The target was a bacterial DUF2442 domain-containing protein.

Target sequence, possibly a single domain of the protein: MYIVEPWIVTVVRPLMGRTLEVEFRDGTTGSIDLHELIYSSDAGVFEALRDDDEFARVYIEHGAVTWPCGVDLAPDGMWAEITGKDPFEV

Starting nanobody, numbered sequentially along the chain: QVQLQESGGGLVQAGGSLRLSCAASAALKFFEKVGWYRQAPGKERAAAAAASRNGGTVAADSVKGRFTISRDNAKNTVYLQMNSLKPEDTAVYYCAAQRLFMSEYDYWGQGTQVTVSS

Computed backbone of the complex, before any changes:
Amino acid sequence: MYIVEPWIVTVVRPLMGRTLEVEFRDGTTGSIDLHELIYSSDAGVFEALRDDDEFARVYIEHGAVTWPCGVDLAPDGMWAEITGKDPFEV
Amino acid sequence: QVQLQESGGGLVQAGGSLRLSCAASAALKFFEKVGWYRQAPGKERAAAAAASRNGGTVAADSVKGRFTISRDNAKNTVYLQMNSLKPEDTAVYYCAAQRLFMSEYDYWGQGTQVTVSS
Repeated sequence: MYIVEPWIVTVVRPLMGRTLEVEFRDGTTGSIDLHELIYSSDAGVFEALRDDDEFARVYIEHGAVTWPCGVDLAPDGMWAEITGKDPFEV
Repeated sequence: QVQLQESGGGLVQAGGSLRLSCAASAALKFFEKVGWYRQAPGKERAAAAAASRNGGTVAADSVKGRFTISRDNAKNTVYLQMNSLKPEDTAVYYCAAQRLFMSEYDYWGQGTQVTVSS
């Protein structure tokens, strides 16, 4: 059985410490720690997520984790981090 | 700021080979994808090859079997081995990198010219 684009995000929940809990179309679940990205000197657009209220407003748009400020995350990268699998080989 | 610096371009006869190098100022493990793009005169920039953090590679149909992307994590360097070169491969070749969790390639090199003569 194939699952087309198994990394489509179906559930996201903000946790403490700039961490997300995520679930993907293929049923995989896991946590993604964004603290280093958000607080790095090269955070760029991710600086907006240093605001607790903005971080908490995370949602899903078109299968991707998104924030109202316009920042989004690549689903395949998160899926690869959690599963250890390679999106180029799915 | 991550910097990418290409080298290894030049003039080569059809049927020849070149190896392009891309030195990154940050460890390659912090990139989800690294890749090579090219832009021929009068054409839009197009992907040539890419490698994922976990070791997978892809190549455009026009270069499959001839171009191989690889990476050396100890040297923070990405390579493009180009074999069986054709005049149609003449282009500026750009190295690109995408940080973990980013939706787009966000670092680009300045480009290196490859010219393949008949």

Every statement about binding here rests on a prediction, as structures and outcomes alike were computed rather than measured.

The first design combined E32R in CDR1 with Y107L in CDR3, and predicted affinity was lower than for the starting nanobody. The binder's Glu32 had rested against the target's Gly77, while its Tyr107 had hydrogen-bonded to the target's Asp42. Leucine cannot make that side-chain bond, and arginine reversed the charge at position 32. The variant could not be placed reliably, so the cause stayed open, and the starting nanobody remained the incumbent, the best design so far.

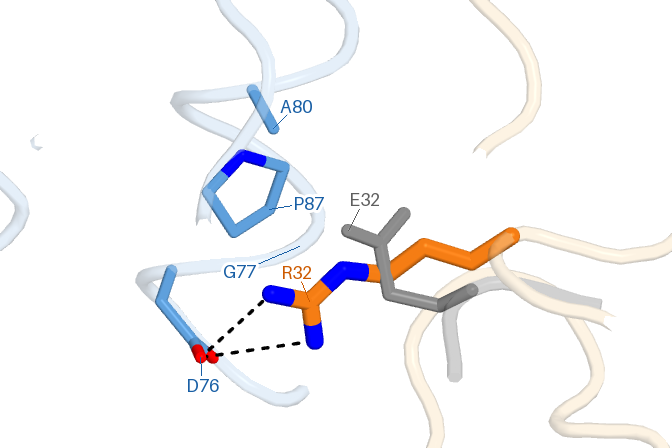
E32R is shown near the target's Asp76, Gly77, Ala80 and Pro87, with the old side chain gray, the new one orange and target residues blue. In every panel, a dashed line is a polar contact in that particular model; a bond that most other predictions lack is treated as absent in the text.

Next came A50L, G55V and V58L, all in CDR2, and the modelled interface deteriorated sharply. The binder's Ala50 and Val58 had leaned on the target's Phe88, and the backbone of Gly55 had hydrogen-bonded to the target's Asp86. Each substitution added bulk, and valine also restricts a backbone that glycine leaves flexible. Crowding or a distorted loop was plausible, but no dependable complex emerged to show either.

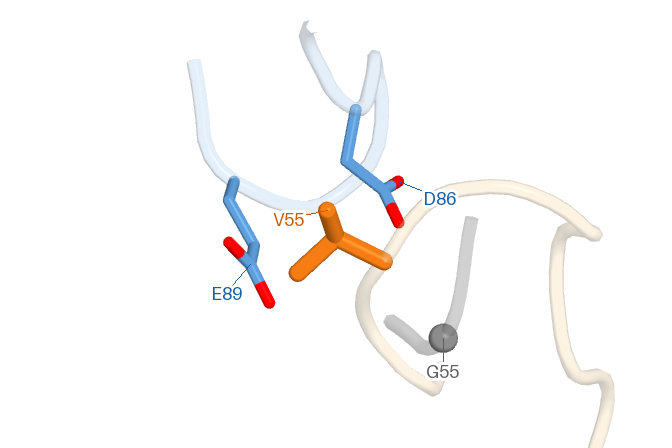
G55V is overlaid on the earlier design's pose, beside the target's Asp86 and Glu89.

With K33M, M102W and S103F together, the predicted effect was strongly negative. The binder's Lys33 had formed a salt bridge with the target's Asp76 and lain against Phe88. In CDR3, Met102 had touched the target's Phe46, and Ser103 had hydrogen-bonded to its Asp72. The design gave up a charge and a hydroxyl while adding neighbouring aromatic rings. Its binding mode was uncertain, and no single substitution could be blamed.

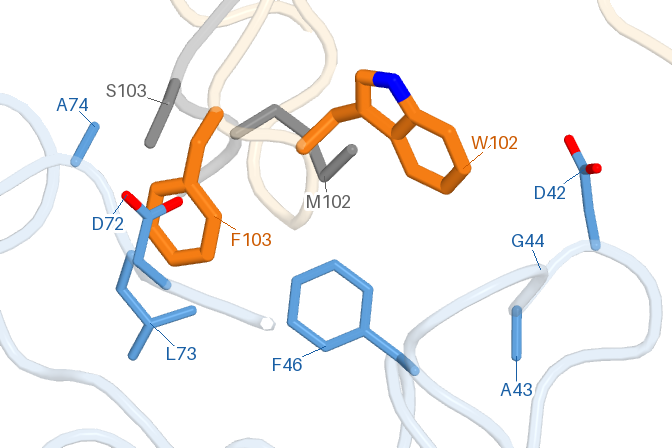
S103F and M102W are superimposed on the earlier pose, near target residues including Phe46, Asp72, Leu73 and Ala74.

The binder's Lys33 was then changed alone, in K33R, and predicted affinity was higher. Like lysine, arginine paired with the target's Asp76 and lay against Phe88, so the contacts themselves did not explain the gain. Its flat guanidinium group may have suited both partners better, since it can offer several hydrogen bonds to a carboxylate and also stack on a ring. This design became the incumbent.

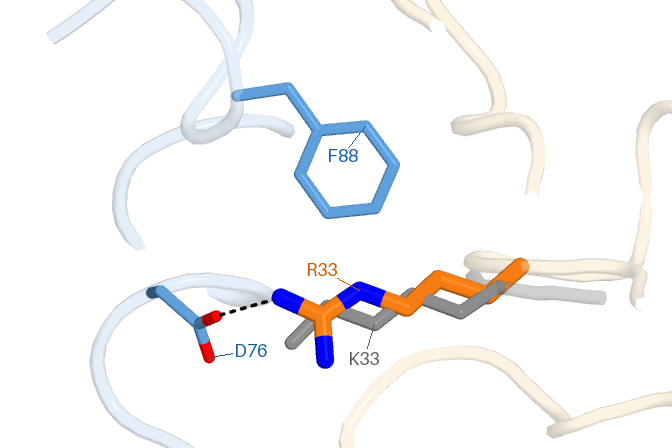
K33R appears with the target's Asp76 and Phe88.

On that background came E32R by itself, and the modelled interface deteriorated. Arginine kept the contact that glutamate had made with the target's Gly77 and added salt bridges to Asp76 and Asp86. Elsewhere, the binder's Phe30 picked up the target's Glu36. However, the binder's Ala50 lost Phe88, and its Asn54 lost both a hydrogen bond to the target's Lys85 backbone and its contact with Asp86. The new salt bridges apparently came at the expense of CDR2, and Glu32 stayed.

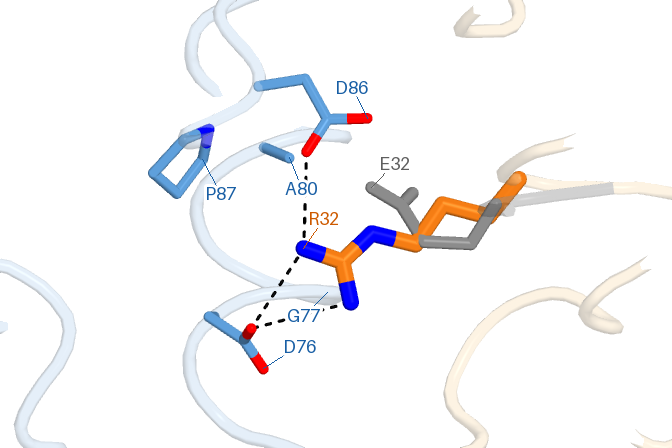
E32R is drawn among the target's Asp76, Gly77, Ala80, Asp86 and Pro87.

The substitution V58K in CDR2 left predicted affinity essentially unchanged. Valine had sat against the target's Phe88, and lysine did too, presumably through the hydrocarbon part of its side chain. The added charge found no salt-bridge partner, and the incumbent stood.

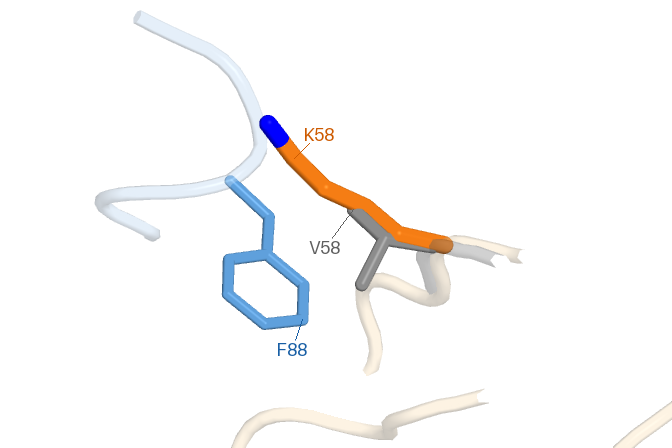
V58K is shown beside the target's Phe88.

For F101V in CDR3, the predicted effect was severely negative. The binder's Phe101 had nestled among the target's Ile32, Leu34, Gly77, Met78 and Glu81, while its backbone hydrogen-bonded to that of Ala74. With valine, the model found no convincing way to dock the nanobody. A short, branched side chain probably could not fill this largely hydrophobic pocket, which suggested that the ring served as an anchor.

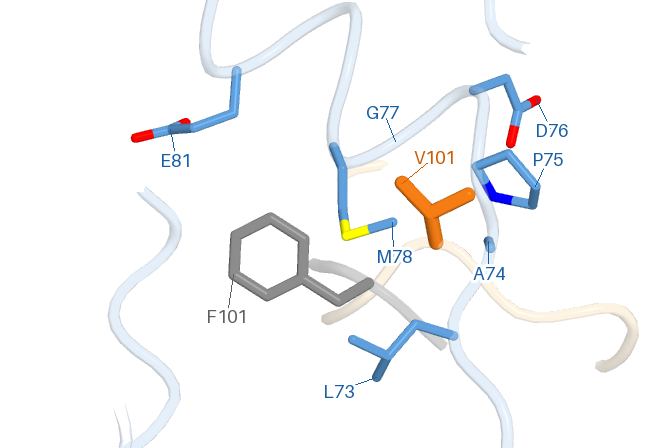
F101V is laid onto the earlier pose, with target residues including Ala74, Gly77, Met78 and Glu81.

Predicted affinity was also far lower with R53S. In CDR2, Arg53 had formed a salt bridge with the target's Glu81, one of the residues flanking the binder's Phe101. Serine has neither the charge nor the reach to replace it, and the variant had no reliable placement. That ion pair seemed to be an important support for the interface.

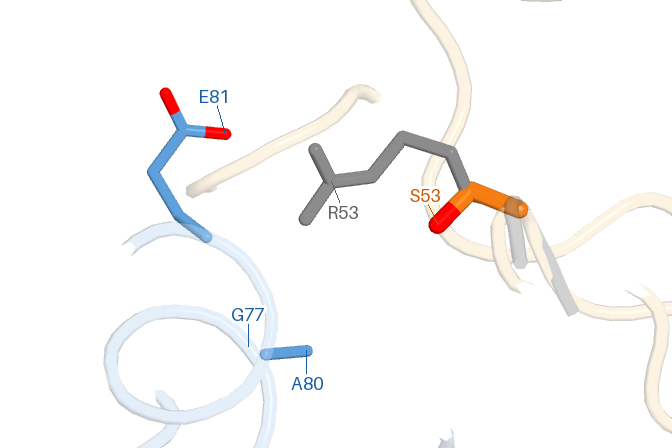
R53S is overlaid on the earlier pose, near the target's Gly77, Ala80 and Glu81.

The following design paired V58K with S103M, and the modelled interface improved. The binder's Lys58 again took over valine's contact with the target's Phe88. Met103 gave up serine's hydrogen bond to the target's Asp72 and instead stretched along the loop of Asp72, Leu73 and Ala74. Because V58K alone had been neutral on the same background, methionine was the likely source of the gain, with broader packing outweighing the polar bond. Both substitutions entered the incumbent.

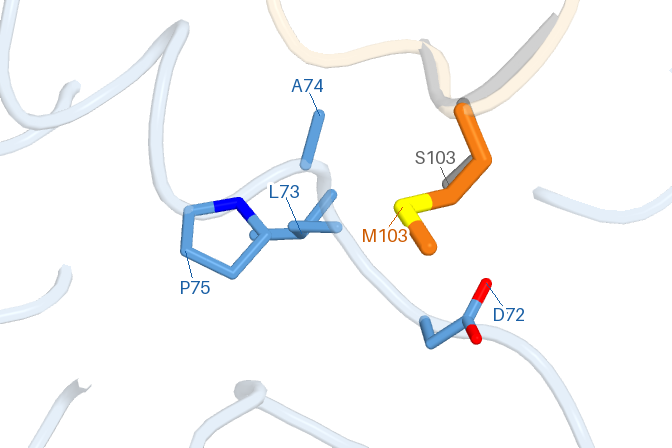
S103M is shown along the target's Asp72, Leu73, Ala74 and Pro75.

When R33I, A51P and T57I were introduced together, predicted affinity fell steeply. Isoleucine at position 33 could not keep the salt bridge to the target's Asp76. The binder's Ala51 and Thr57 had only grazed the target's Phe88, although proline could have disturbed the backbone leading into CDR2. No trustworthy complex was obtained. As with K33M, removing this positive charge coincided with a large loss, but in neither design was it the only change.

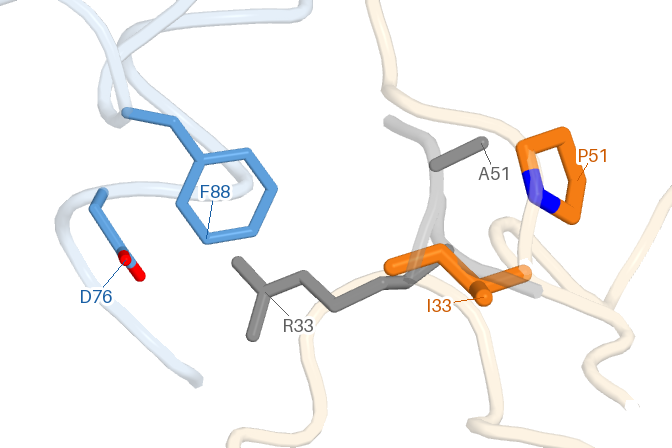
R33I and A51P appear with the target's Asp76 and Phe88.

Combining K58A with F101Y had a strongly negative predicted effect. The binder's Ala58 still touched the target's Phe88. Tyr101 kept the backbone bond to Ala74 and the packing against the target's Ile32, Leu34, Gly77 and Met78, losing only Glu81. So modest a change in contacts hardly explained the size of the drop. Burying a hydroxyl in a hydrophobic pocket may have been costly, though the shorter side chain at position 58 could also have contributed.

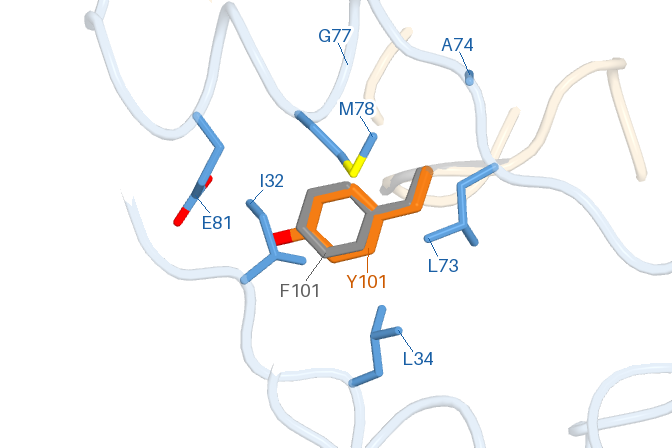
F101Y is drawn among target residues including Ile32, Leu34, Met78 and Glu81.

Another design carried R53V, F101M and Y107R, and the modelled interface deteriorated badly. The binder lost the arginine that had paired with the target's Glu81, the ring that had filled the pocket, and the tyrosine that had bonded to Asp42. The prediction did not settle on a credible arrangement. The result agreed with the earlier losses at positions 53 and 101, without showing what methionine alone would do in the pocket.

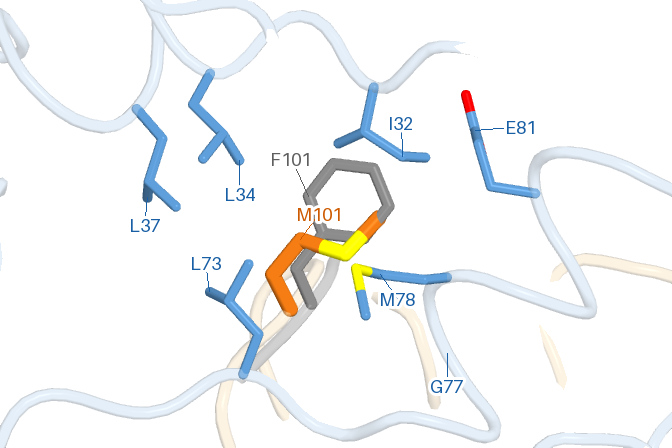
F101M is shown with target residues including Ile32, Leu34, Leu37 and Met78.

A51G on its own had a neutral predicted effect. Alanine and glycine alike only brushed the target's Phe88, and although the binder's Glu32 slipped away from the target's Gly77, this carried no evident cost. The methyl group seemed dispensable, and the incumbent was retained.

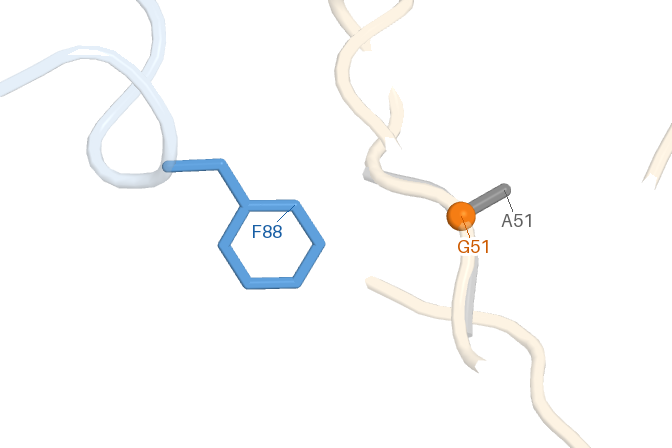
A51G is shown next to the target's Phe88.

With F30L, A51G and N54F, predicted affinity was higher. The binder's position 30 had no lasting target contact before or after, Gly51 remained marginal, and Glu32 again let go of Gly77. The conspicuous change was at position 54. Asparagine had hydrogen-bonded to the target's Lys85 backbone and touched Asp86, whereas phenylalanine spread over Ala80, Gly84, Lys85, Asp86 and Pro87. That wider coverage was a plausible explanation, although N54F was not separated from F30L. All three substitutions were carried into the new incumbent.

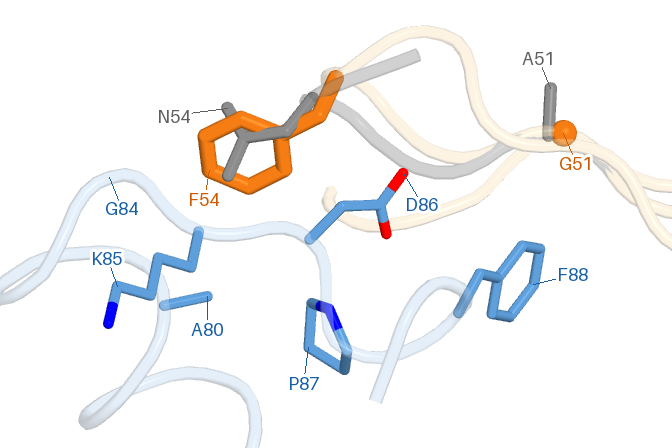
N54F and A51G are drawn with the target's Ala80 and the stretch from Gly84 to Phe88.

Under F101L, the modelled interface deteriorated. Leucine preserved the backbone bond to the target's Ala74 and the contact with Met78, but no longer reached the target's Ile32, Leu34, Gly77 or Glu81. A new salt bridge between the binder's Arg99 and the target's Asp42 did not make up the difference. Hydrophobic character alone was apparently insufficient, and Phe101 was kept.

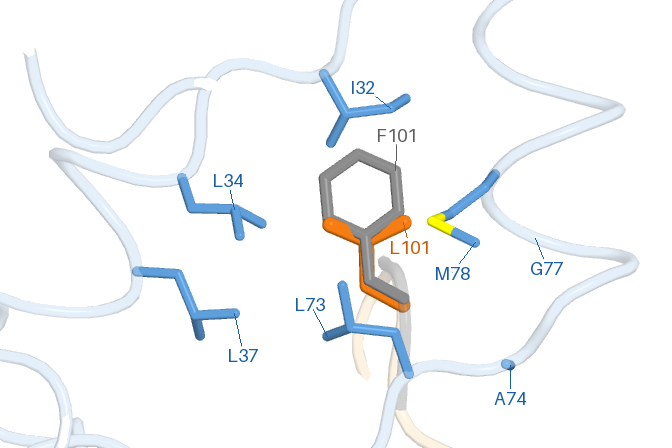
F101L appears among target residues including Ile32, Leu34, Ala74 and Met78.

F54G and K58A together gave much lower predicted affinity. The binder's Ala58 maintained contact with the target's Phe88, but Gly54 made only a glancing contact with Asp86, leaving bare the patch that phenylalanine had covered. That loss was the more visible explanation. Still, K58A had now appeared in two large declines without being tested alone, so it could not be cleared.

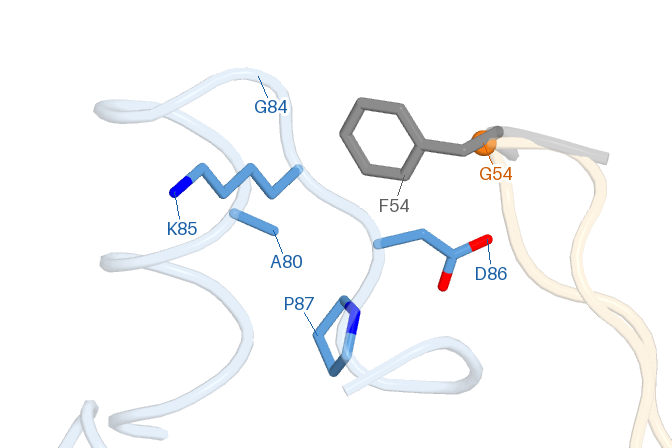
F54G is shown with the target's Ala80, Gly84, Lys85, Asp86 and Pro87.

A50L, this time alone, left the modelled interface about as good as before, and it was not adopted. The binder's leucine met the target's Phe88 just as alanine had. There was evidently room for it, which hinted that G55V or V58L had caused the earlier CDR2 loss, although the background had since changed.

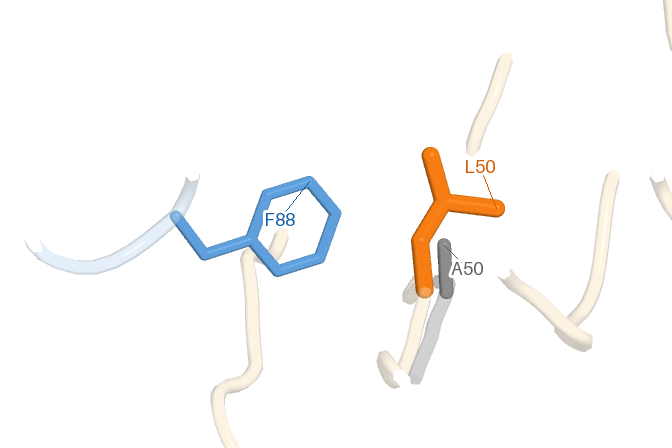
A50L is drawn beside the target's Phe88.

For F54L, the predicted effect was negative. The binder's leucine still lay on the target's Gly84, Lys85 and Asp86, but lost Ala80 and Pro87. This single substitution supported the inference that the breadth of the phenylalanine ring mattered here, and the incumbent was unchanged.

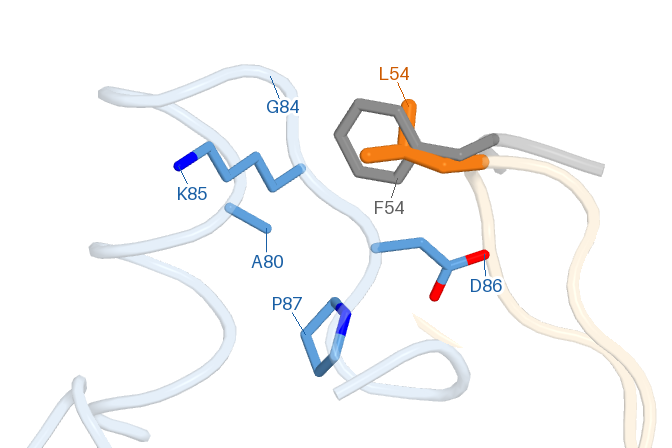
F54L appears with the target's Ala80, Gly84, Lys85, Asp86 and Pro87.

The best design overall therefore carried F30L, K33R, A51G, N54F, V58K and S103M. Its interface was confidently modelled, and its predicted affinity was far higher than that of the starting nanobody.

Its sequence was: QVQLQESGGGLVQAGGSLRLSCAASAALKLFERVGWYRQAPGKERAAAAAGSRFGGTKAADSVKGRFTISRDNAKNTVYLQMNSLKPEDTAVYYCAAQRLFMMEYDYWGQGTQVTVSS

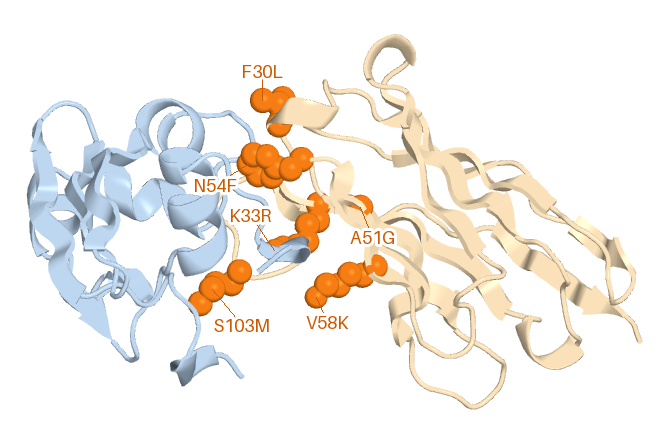
The final complex is shown whole, with the target pale blue, the binder pale orange and the side chains that differ from the start as orange spheres.

Taken together, the predictions favored a binder with hydrophobic anchors supported by well-placed positive charges. They preferred phenylalanine at position 101, in the pocket lined by the target's Ile32, Leu34 and Met78, and again at position 54, across the surface from Ala80 to Pro87. They favored arginine at position 33, between Asp76 and Phe88, and at position 53, opposite Glu81. Flexible methionine at position 103 suited the stretch from Asp72 to Pro75.

Around these, the best model kept the binder's Ser52 and the Gly56 backbone bonded to the target's Asp86, and the binder's Met102 against Phe46. The target's Asp42 was held by the binder's Arg99, Tyr107 and the backbone of Gln1 and Val2. Near Phe88 there was some latitude, with alanine or leucine tolerated at position 50, alanine or glycine at 51, and valine or lysine at 58.

The predictions argued against smaller side chains at either phenylalanine, against losing Arg53 and, less conclusively, against a hydroxyl on the ring at 101 or an uncharged residue at 33. They also disfavored arginine at position 32, where extra salt bridges to this acidic surface came with the loss of established contacts.